Antibody substitutions at a binding site on holo-[acyl-carrier-protein] synthase

The target was holo-[acyl-carrier-protein] synthase from Enterobacterales: MKIIGIGIDIIEVSRIKKIIMRFGERFAYKILTKYELNIYKKNNNKAKILAKYFTVKEAASKALGTGFTNGIFFNQIELSHYVTGQPKIKFYKKTLNFLKNIVFKYKVHVSLSDEKKYTCAIVIIETYKI

The starting binder was an antibody Fv: VH: QVQLQESGPGLVKPSETLSLTCTVSGFSVSGYDLHWVRQAPGKGLEWLGVIQSKHKTFYNTPFTSRLTISVDTSKNQFSLKLSSVTAADTAVYYCAREDDYYLDHWGQGTLVTVSS VL: EIVLTQSPDFQSVTPKEKVTITCRASQSVYSFLHWYQQKPDQSPKLLIKHAKQSVSGIPSRFSGSGSGTDFTLTINSLEAEDAATYYCQQSFSELLTFGQGTKLEIK

Folding the sequences together gives this model.
Amino acid sequence: MKIIGIGIDIIEVSRIKKIIMRFGERFAYKILTKYELNIYKKNNNKAKILAKYFTVKEAASKALGTGFTNGIFFNQIELSHYVTGQPKIKFYKKTLNFLKNIVFKYKVHVSLSDEKKYTCAIVIIETYKI
Amino acid sequence: QVQLQESGPGLVKPSETLSLTCTVSGFSVSGYDLHWVRQAPGKGLEWLGVIQSKHKTFYNTPFTSRLTISVDTSKNQFSLKLSSVTAADTAVYYCAREDDYYLDHWGQGTLVTVSS
Amino acid sequence: EIVLTQSPDFQSVTPKEKVTITCRASQSVYSFLHWYQQKPDQSPKLLIKHAKQSVSGIPSRFSGSGSGTDFTLTINSLEAEDAATYYCQQSFSELLTFGQGTKLEIK
């Protein structure tokens, strides 16, 4: 067992609300996967749900050690849940390929915490013995 | 093919209203967020404000009481009015188009001098 | 209000050298940071978008790095035509802001 990266991010929900006010839905369309976008559209608290997705993706990019470069984008990192309600992350496209080029097997852990004003996420990526 | 061109008086007297028009071609003013940016001689870029495709505006804080940005879709133009000008408003004024969060096309700029 | 502070304000540089210009944001702007070049008596021109993304028609010697609050524009092998003023600009706010600019001159 080896941790290849840890990422954490926190944001004030009001900052996401201001971005939505300025840029409308095109911000959500830029950063969300199709699955996440469907959930976002049904959610009454747009700024809160978008802040959750955004901070998870930022935390994940920090855990990868890459950030968002040419070829690695927000919409290649997806937050969903197991049937138990536990959060999980799935990687797609170039982000998935990047990780596969580093390790054969990996496991991603994610935890979120939120308050009325803030949302916070931590992501840990670990590898199994090769 | 995307072009923006500023026009208006090059000289404005103190206390009067500075009025500029940006004429665009190669795209519709109704499809993009459209910005005004100025640059005083020898100084850096200063963002003035934006008008969005649904005509909502956002102005930089120092200009909220003096600045009006408007659009005329029938002429494919958008305009700037800055009231109560002083010598501090002497600058080159640029119009610019926003795409994907950055300003992808800029006009050539027009110098406006505020002088008595 | 998000303040962008560039460093240095001015740099005199030799052709073929590597040049770095920094931009520091007062709050995280994540990857919503863009770089512009302005040559004398010309309009600004987009160089780098979204912190690190290349722009069509821009020489590959220009690259961007960073995220959050600390960003860098790099010119890997300076050419005489690169003498200009460089600005960073953020778009992670309802109000846009520019850095104060960095002027590069050729020795």

The site was mostly helical, with the basic residues R15, K18, R22, R26 and K30 lying among the hydrophobic I11, I19, F23, F27 and F54. It also took in the acidic E58 and loop residues from F68 to F74. Binder residues carry H: or L: for the heavy or light chain, target residues have no prefix, and numbering is sequential along each chain. All structures and binding outcomes here are predictions, with no experimental measurements behind them.

The first variant, L:Y30S in CDR-L1, was predicted to weaken binding greatly relative to the starting design. The tyrosine had hydrogen-bonded to D9 and rested against D9, I11, F54 and E58. With serine, the antibody could not be placed reliably on the target. Loss of the ring's packing may have mattered in this background, but there were no new contacts to check that against.

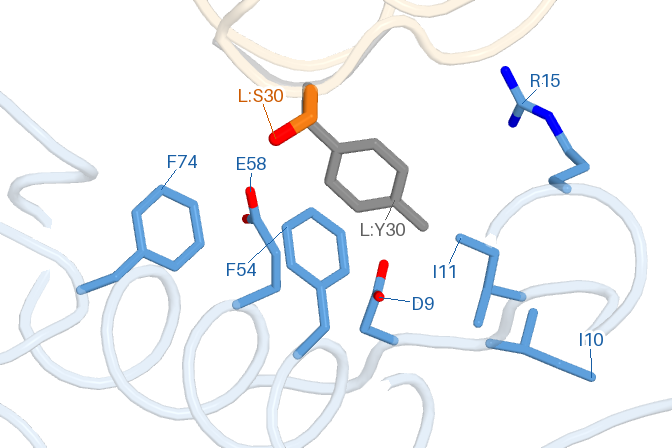
L:Y30S overlaid on the starting pose near D9, I11, F54 and E58, with the old side chain gray, the new one orange and target residues blue. In every panel, a dashed line is a polar contact in that particular model; the text follows the consensus of the predictions, so the two can differ.

L:K52S, in CDR-L2 of the starting design, was predicted to strengthen binding greatly. The lysine had hydrogen-bonded to the backbone of T66 and lain against T69, whereas serine only grazed F68 and T69. The hydrogen bond from H:H35 to R22 also disappeared, so the contacts did not explain the gain. Possibly it helped to remove a long, positively charged side chain from a binder facing a basic site. This variant became the current lead.

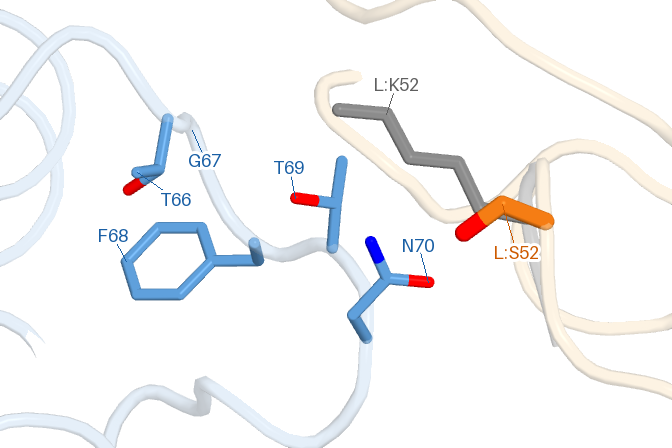
L:K52S beside target residues T66, F68, T69 and N70.

On that lead, L:Y30N was predicted to weaken binding severely. No dependable docking remained in place of the tyrosine's hydrogen bond to D9 and its packing around I11, F54 and E58. Asparagine can form hydrogen bonds, but with a different reach and geometry, and polarity alone was apparently not enough.

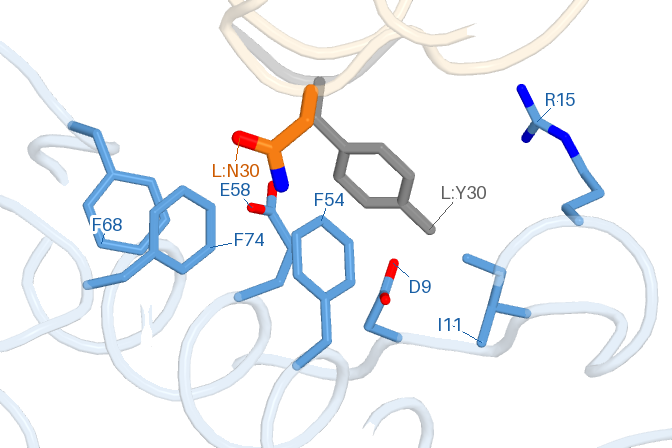
L:Y30N overlaid on the earlier pose, near D9, I11, F54 and E58.

A large predicted weakening also followed L:F92W in CDR-L3. The phenylalanine had nestled among I11, R15, I19, F27 and F54, a largely hydrophobic cluster, and the tryptophan variant had no trustworthy placement. The likeliest reading was that a space suited to a phenyl ring could not take the larger indole.

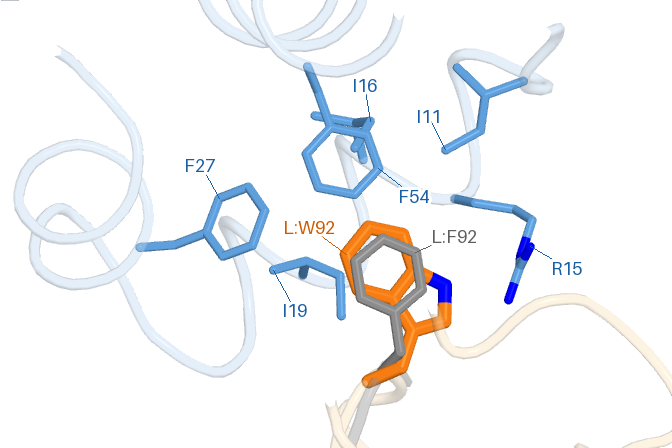
L:F92W superimposed on the earlier pose among I11, R15, I19, F27 and F54.

H:D100Q, in CDR-H3, was predicted to weaken binding sharply against the current lead. The aspartate had formed a salt bridge with K30, and with glutamine the arrangement of the complex became uncertain. A neutral amide can accept a hydrogen bond from lysine but cannot balance its charge, which plausibly accounted for the loss.

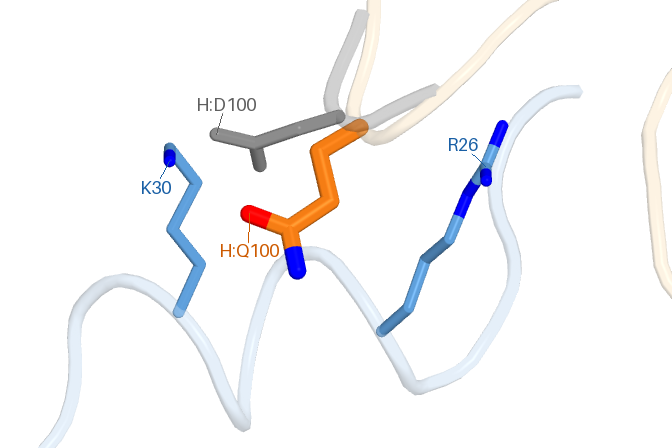
H:D100Q overlaid on the earlier pose beside R26 and K30.

Together, L:F32Q + L:E94D were predicted to weaken binding greatly. In CDR-L1, L:F32 had lain against F27 and K30, while L:E94 in CDR-L3 had rested on K18. The variant gave no reliable complex. One substitution replaced an aromatic face with a polar amide and the other shortened an acidic side chain; either or both could have been responsible.

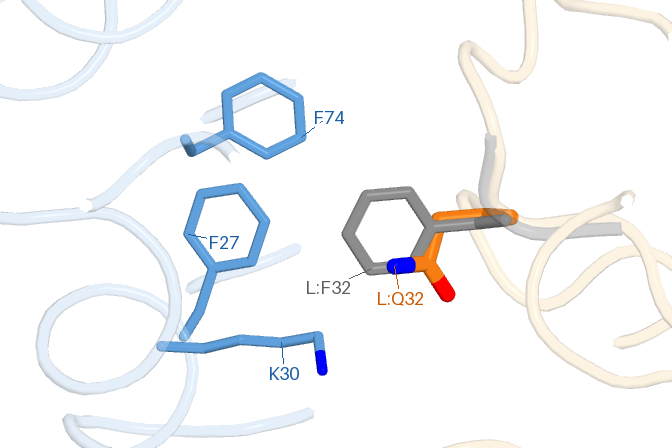
L:F32Q, from the paired variant, overlaid on the earlier pose near F27, K30 and F74.

The pair H:Q52L + H:Y101F was predicted to strengthen binding. In CDR-H2, the glutamine's hydrogen bond to the R22 backbone gave way to leucine packing against that residue. In CDR-H3, phenylalanine lost the tyrosine's hydrogen bond to the F27 backbone, kept its contacts with F23, F27 and K30, and added R26. Elsewhere, H:H35 regained its hydrogen bond to R22 and L:H50 met K30, while H:F58 lost contact with M21 and L:F32 with K30.

Arginine and lysine have long hydrocarbon stems beneath their charges, which may be why nonpolar side chains suited this basic patch. Neither substitution was tested alone, so the credit belonged to the pair. Both joined L:K52S in the current lead.

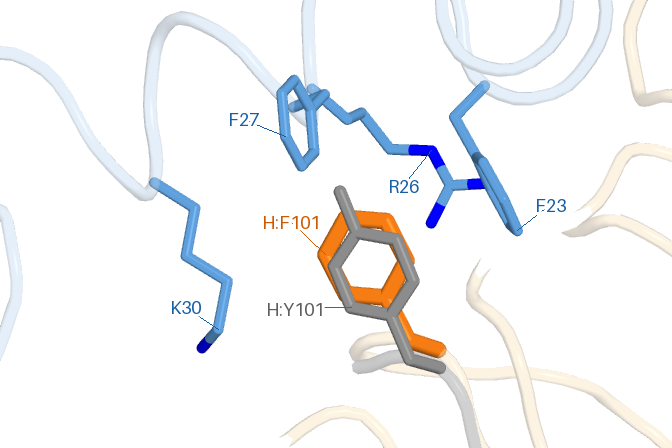
H:Y101F, from the paired variant, beside F23, R26, F27 and K30.

Against this new lead, H:F101W + L:Y30D was predicted to weaken binding severely. H:F101 had fitted against F23, R26, F27 and K30, and L:Y30 had hydrogen-bonded to D9 while touching I11, F54 and E58. The variant could not be docked with confidence. Tryptophan may have crowded the helical surface, and aspartate may have been repelled by D9 and E58, but their effects could not be separated.

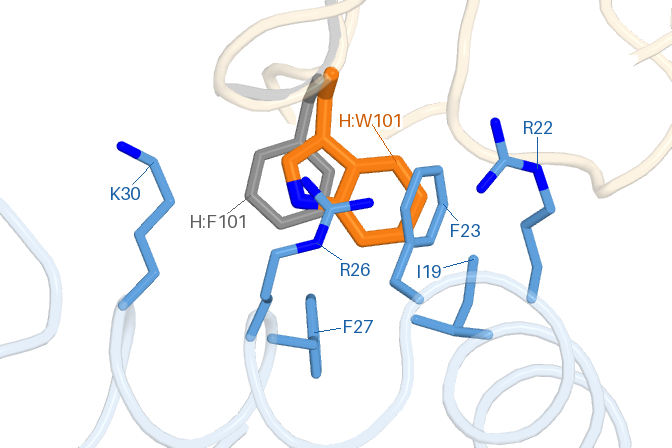
H:F101W, from the paired variant, superimposed on the earlier pose near F23, R26, F27 and K30.

With H:D33Y in CDR-H1, binding was again predicted to weaken greatly. The aspartate had made salt bridges to R22 and R26, the same arginines engaged by H:E98, and no credible placement emerged with tyrosine. The substitution removed a charge and added a bulky ring, probably a poor match for a cluster of paired charges.

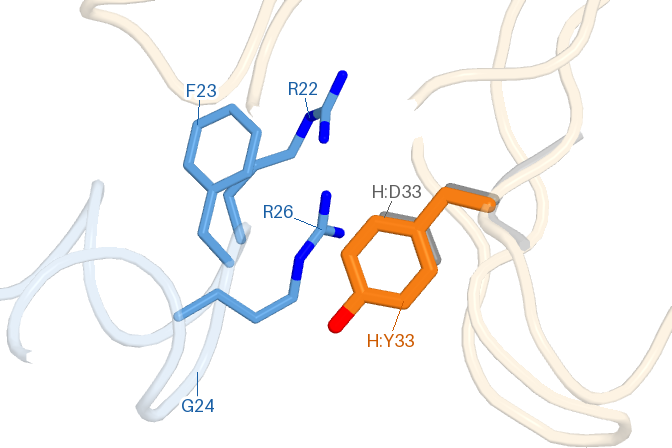
H:D33Y next to R22, F23 and R26.

H:D100Q was tried again, now on the lead carrying H:L52 and H:F101, and was predicted to weaken binding, though less drastically than before. This time the contacts could be read: the salt bridge to K30 was gone, and glutamine merely brushed F23, R26 and K30. H:F58 recovered its contact with M21, without making up the difference. The results in both backgrounds suggested that the negative charge mattered here.

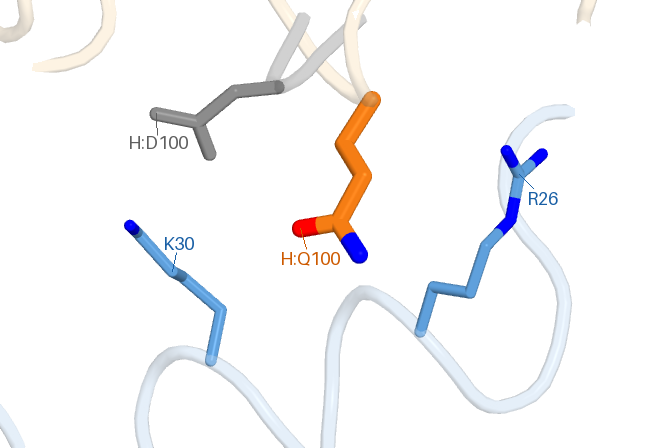
H:D100Q beside target residues R26 and K30.

Removing a side chain with H:D33G was predicted to weaken binding too. Glycine kept no consistent contact where aspartate had paired with R22 and R26. H:F101 also lost its packing against R26, although H:K56 gained a hydrogen bond to the M21 backbone. Since glycine and tyrosine both fell short, the missing carboxylate was the likely common cause, with bulk perhaps explaining the heavier penalty for tyrosine.

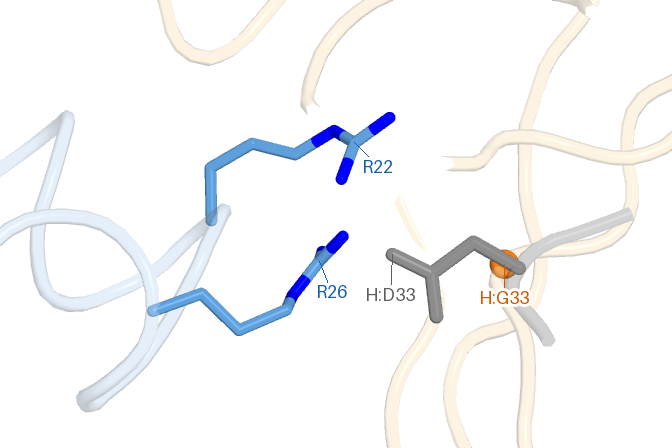
H:D33G with the target arginines R22 and R26.

For L:S31E + L:S91G, the prediction was a large weakening of binding. Both serines had been marginal at the interface, L:S31 in CDR-L1 skimming F73 and F74, and L:S91 in CDR-L3 skimming I19 and F23. Such light contacts did not explain why the variant lacked a reliable pose. A new charge near aromatic residues or a more flexible CDR-L3 might have contributed.

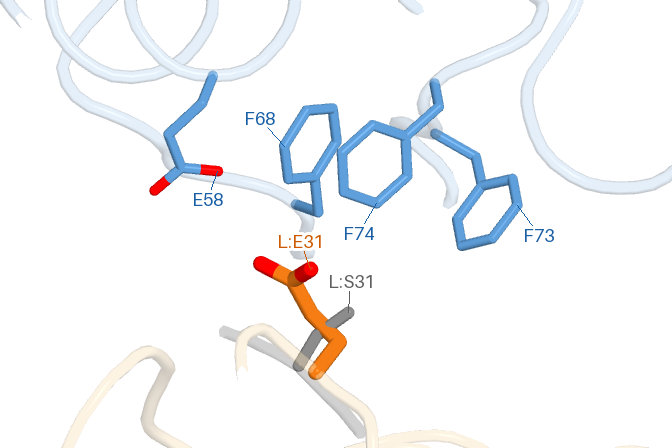
L:S31E, from the paired variant, overlaid on the earlier pose near E58, F68, F73 and F74.

L:Y30S was then repeated on the current lead, where it was predicted to strengthen binding. Serine gave up the tyrosine's hydrogen bond to D9 and its contact with I11, but stayed against F54 and formed a hydrogen bond to E58. A small hydroxyl donating to a carboxylate was a plausible source of the gain, and the substitution was carried forward.

The same change had been strongly unfavorable in the starting design, which lacked L:K52S, H:Q52L and H:Y101F. Those substitutions may have secured the complex enough for serine to make use of E58, though which of them mattered was not established.

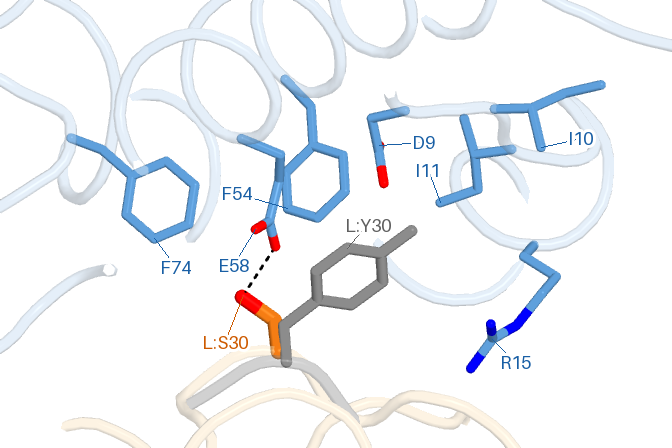
L:Y30S among target residues D9, I11, F54 and E58.

Made on the lead that now held L:S30, H:V50S in CDR-H2 was predicted to weaken binding. Valine had packed against R22, which serine scarcely reached. This suggested that the arginine benefited from nonpolar support along its length as well as acidic partners at its tip.

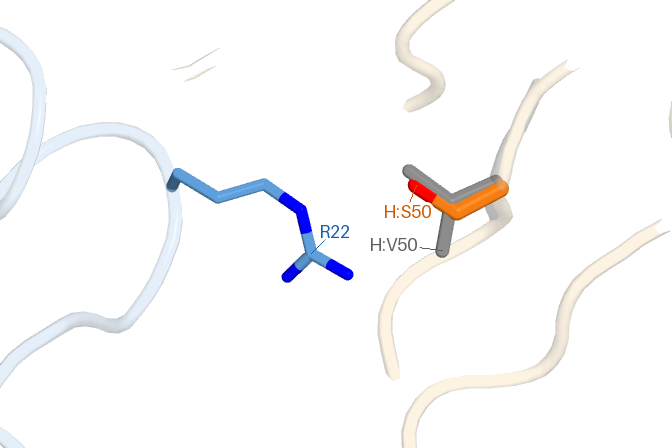
H:V50S beside target residue R22.

L:S30F was predicted to weaken binding greatly. Phenylalanine lost the serine's hydrogen bond to E58 and packed against I11, F54, E58 and F74. Packing also increased elsewhere, between H:D100 and K30 and from L:F32 to I31 and F54, so broader contact did not mean a better design. One possible cost was covering the E58 carboxylate with a ring that, unlike serine or tyrosine, offered no hydroxyl to the nearby acids.

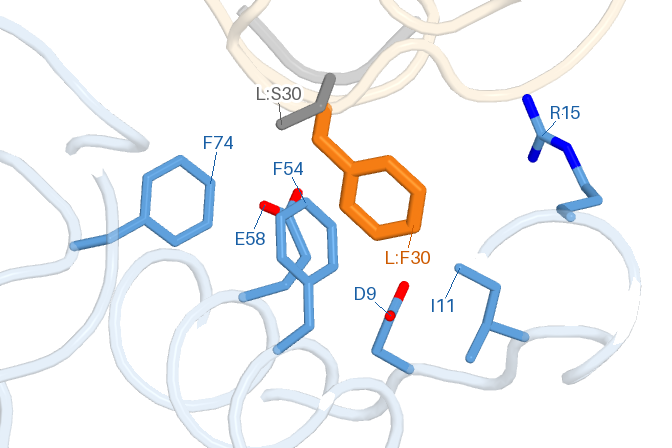
L:S30F among I11, F54, E58 and F74.

H:L52V left predicted binding essentially unchanged. Valine rested against R22 as leucine had, and H:K56 picked up a hydrogen bond to the M21 backbone. Either branched aliphatic side chain seemed adequate here, and the current lead kept its leucine.

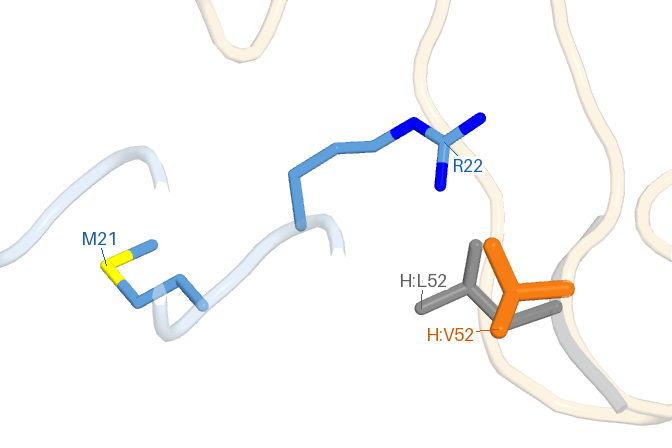
H:L52V beside M21 and R22.

The best design overall carried H:Q52L + H:Y101F + L:Y30S + L:K52S. It was predicted to bind far more strongly than the starting design, and its interface was modelled with confidence. Its sequence was: VH: QVQLQESGPGLVKPSETLSLTCTVSGFSVSGYDLHWVRQAPGKGLEWLGVILSKHKTFYNTPFTSRLTISVDTSKNQFSLKLSSVTAADTAVYYCAREDDFYLDHWGQGTLVTVSS VL: EIVLTQSPDFQSVTPKEKVTITCRASQSVSSFLHWYQQKPDQSPKLLIKHASQSVSGIPSRFSGSGSGTDFTLTINSLEAEDAATYYCQQSFSELLTFGQGTKLEIK

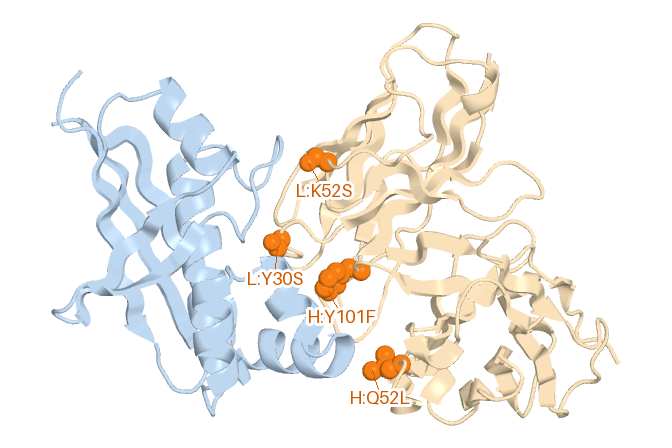
The whole final complex, with the target pale blue, the binder pale orange and the side chains that differ from the start as orange spheres.

Taken together, the predictions favored a binder that met this target's basic residues with both charge and nonpolar surface. That meant acids at H:D33 and H:D100, facing R22, R26 and K30, and aliphatic side chains against R22, with valine at H:50 and leucine or valine at H:52. H:E98 and H:H35 completed the polar network around R22, and L:Q27 and L:S28 hydrogen-bonded to R15, although none of these was varied. Phenylalanines at H:101, L:32 and L:92 covered the hydrophobic surface around F27, with the most direct evidence at L:92. Serine was preferred to lysine at L:52, and it was the best residue tried at L:30, beside E58, but only once the other retained substitutions were present.

The predictions disfavored removing the acids at H:33 and H:100, putting serine at H:50, enlarging L:F92 to tryptophan, and placing asparagine or phenylalanine at L:30. Tryptophan at H:101, aspartate at L:30 and the changes at L:31, L:32, L:91 and L:94 called for caution on weaker grounds, since each was seen only as part of an unfavorable pair.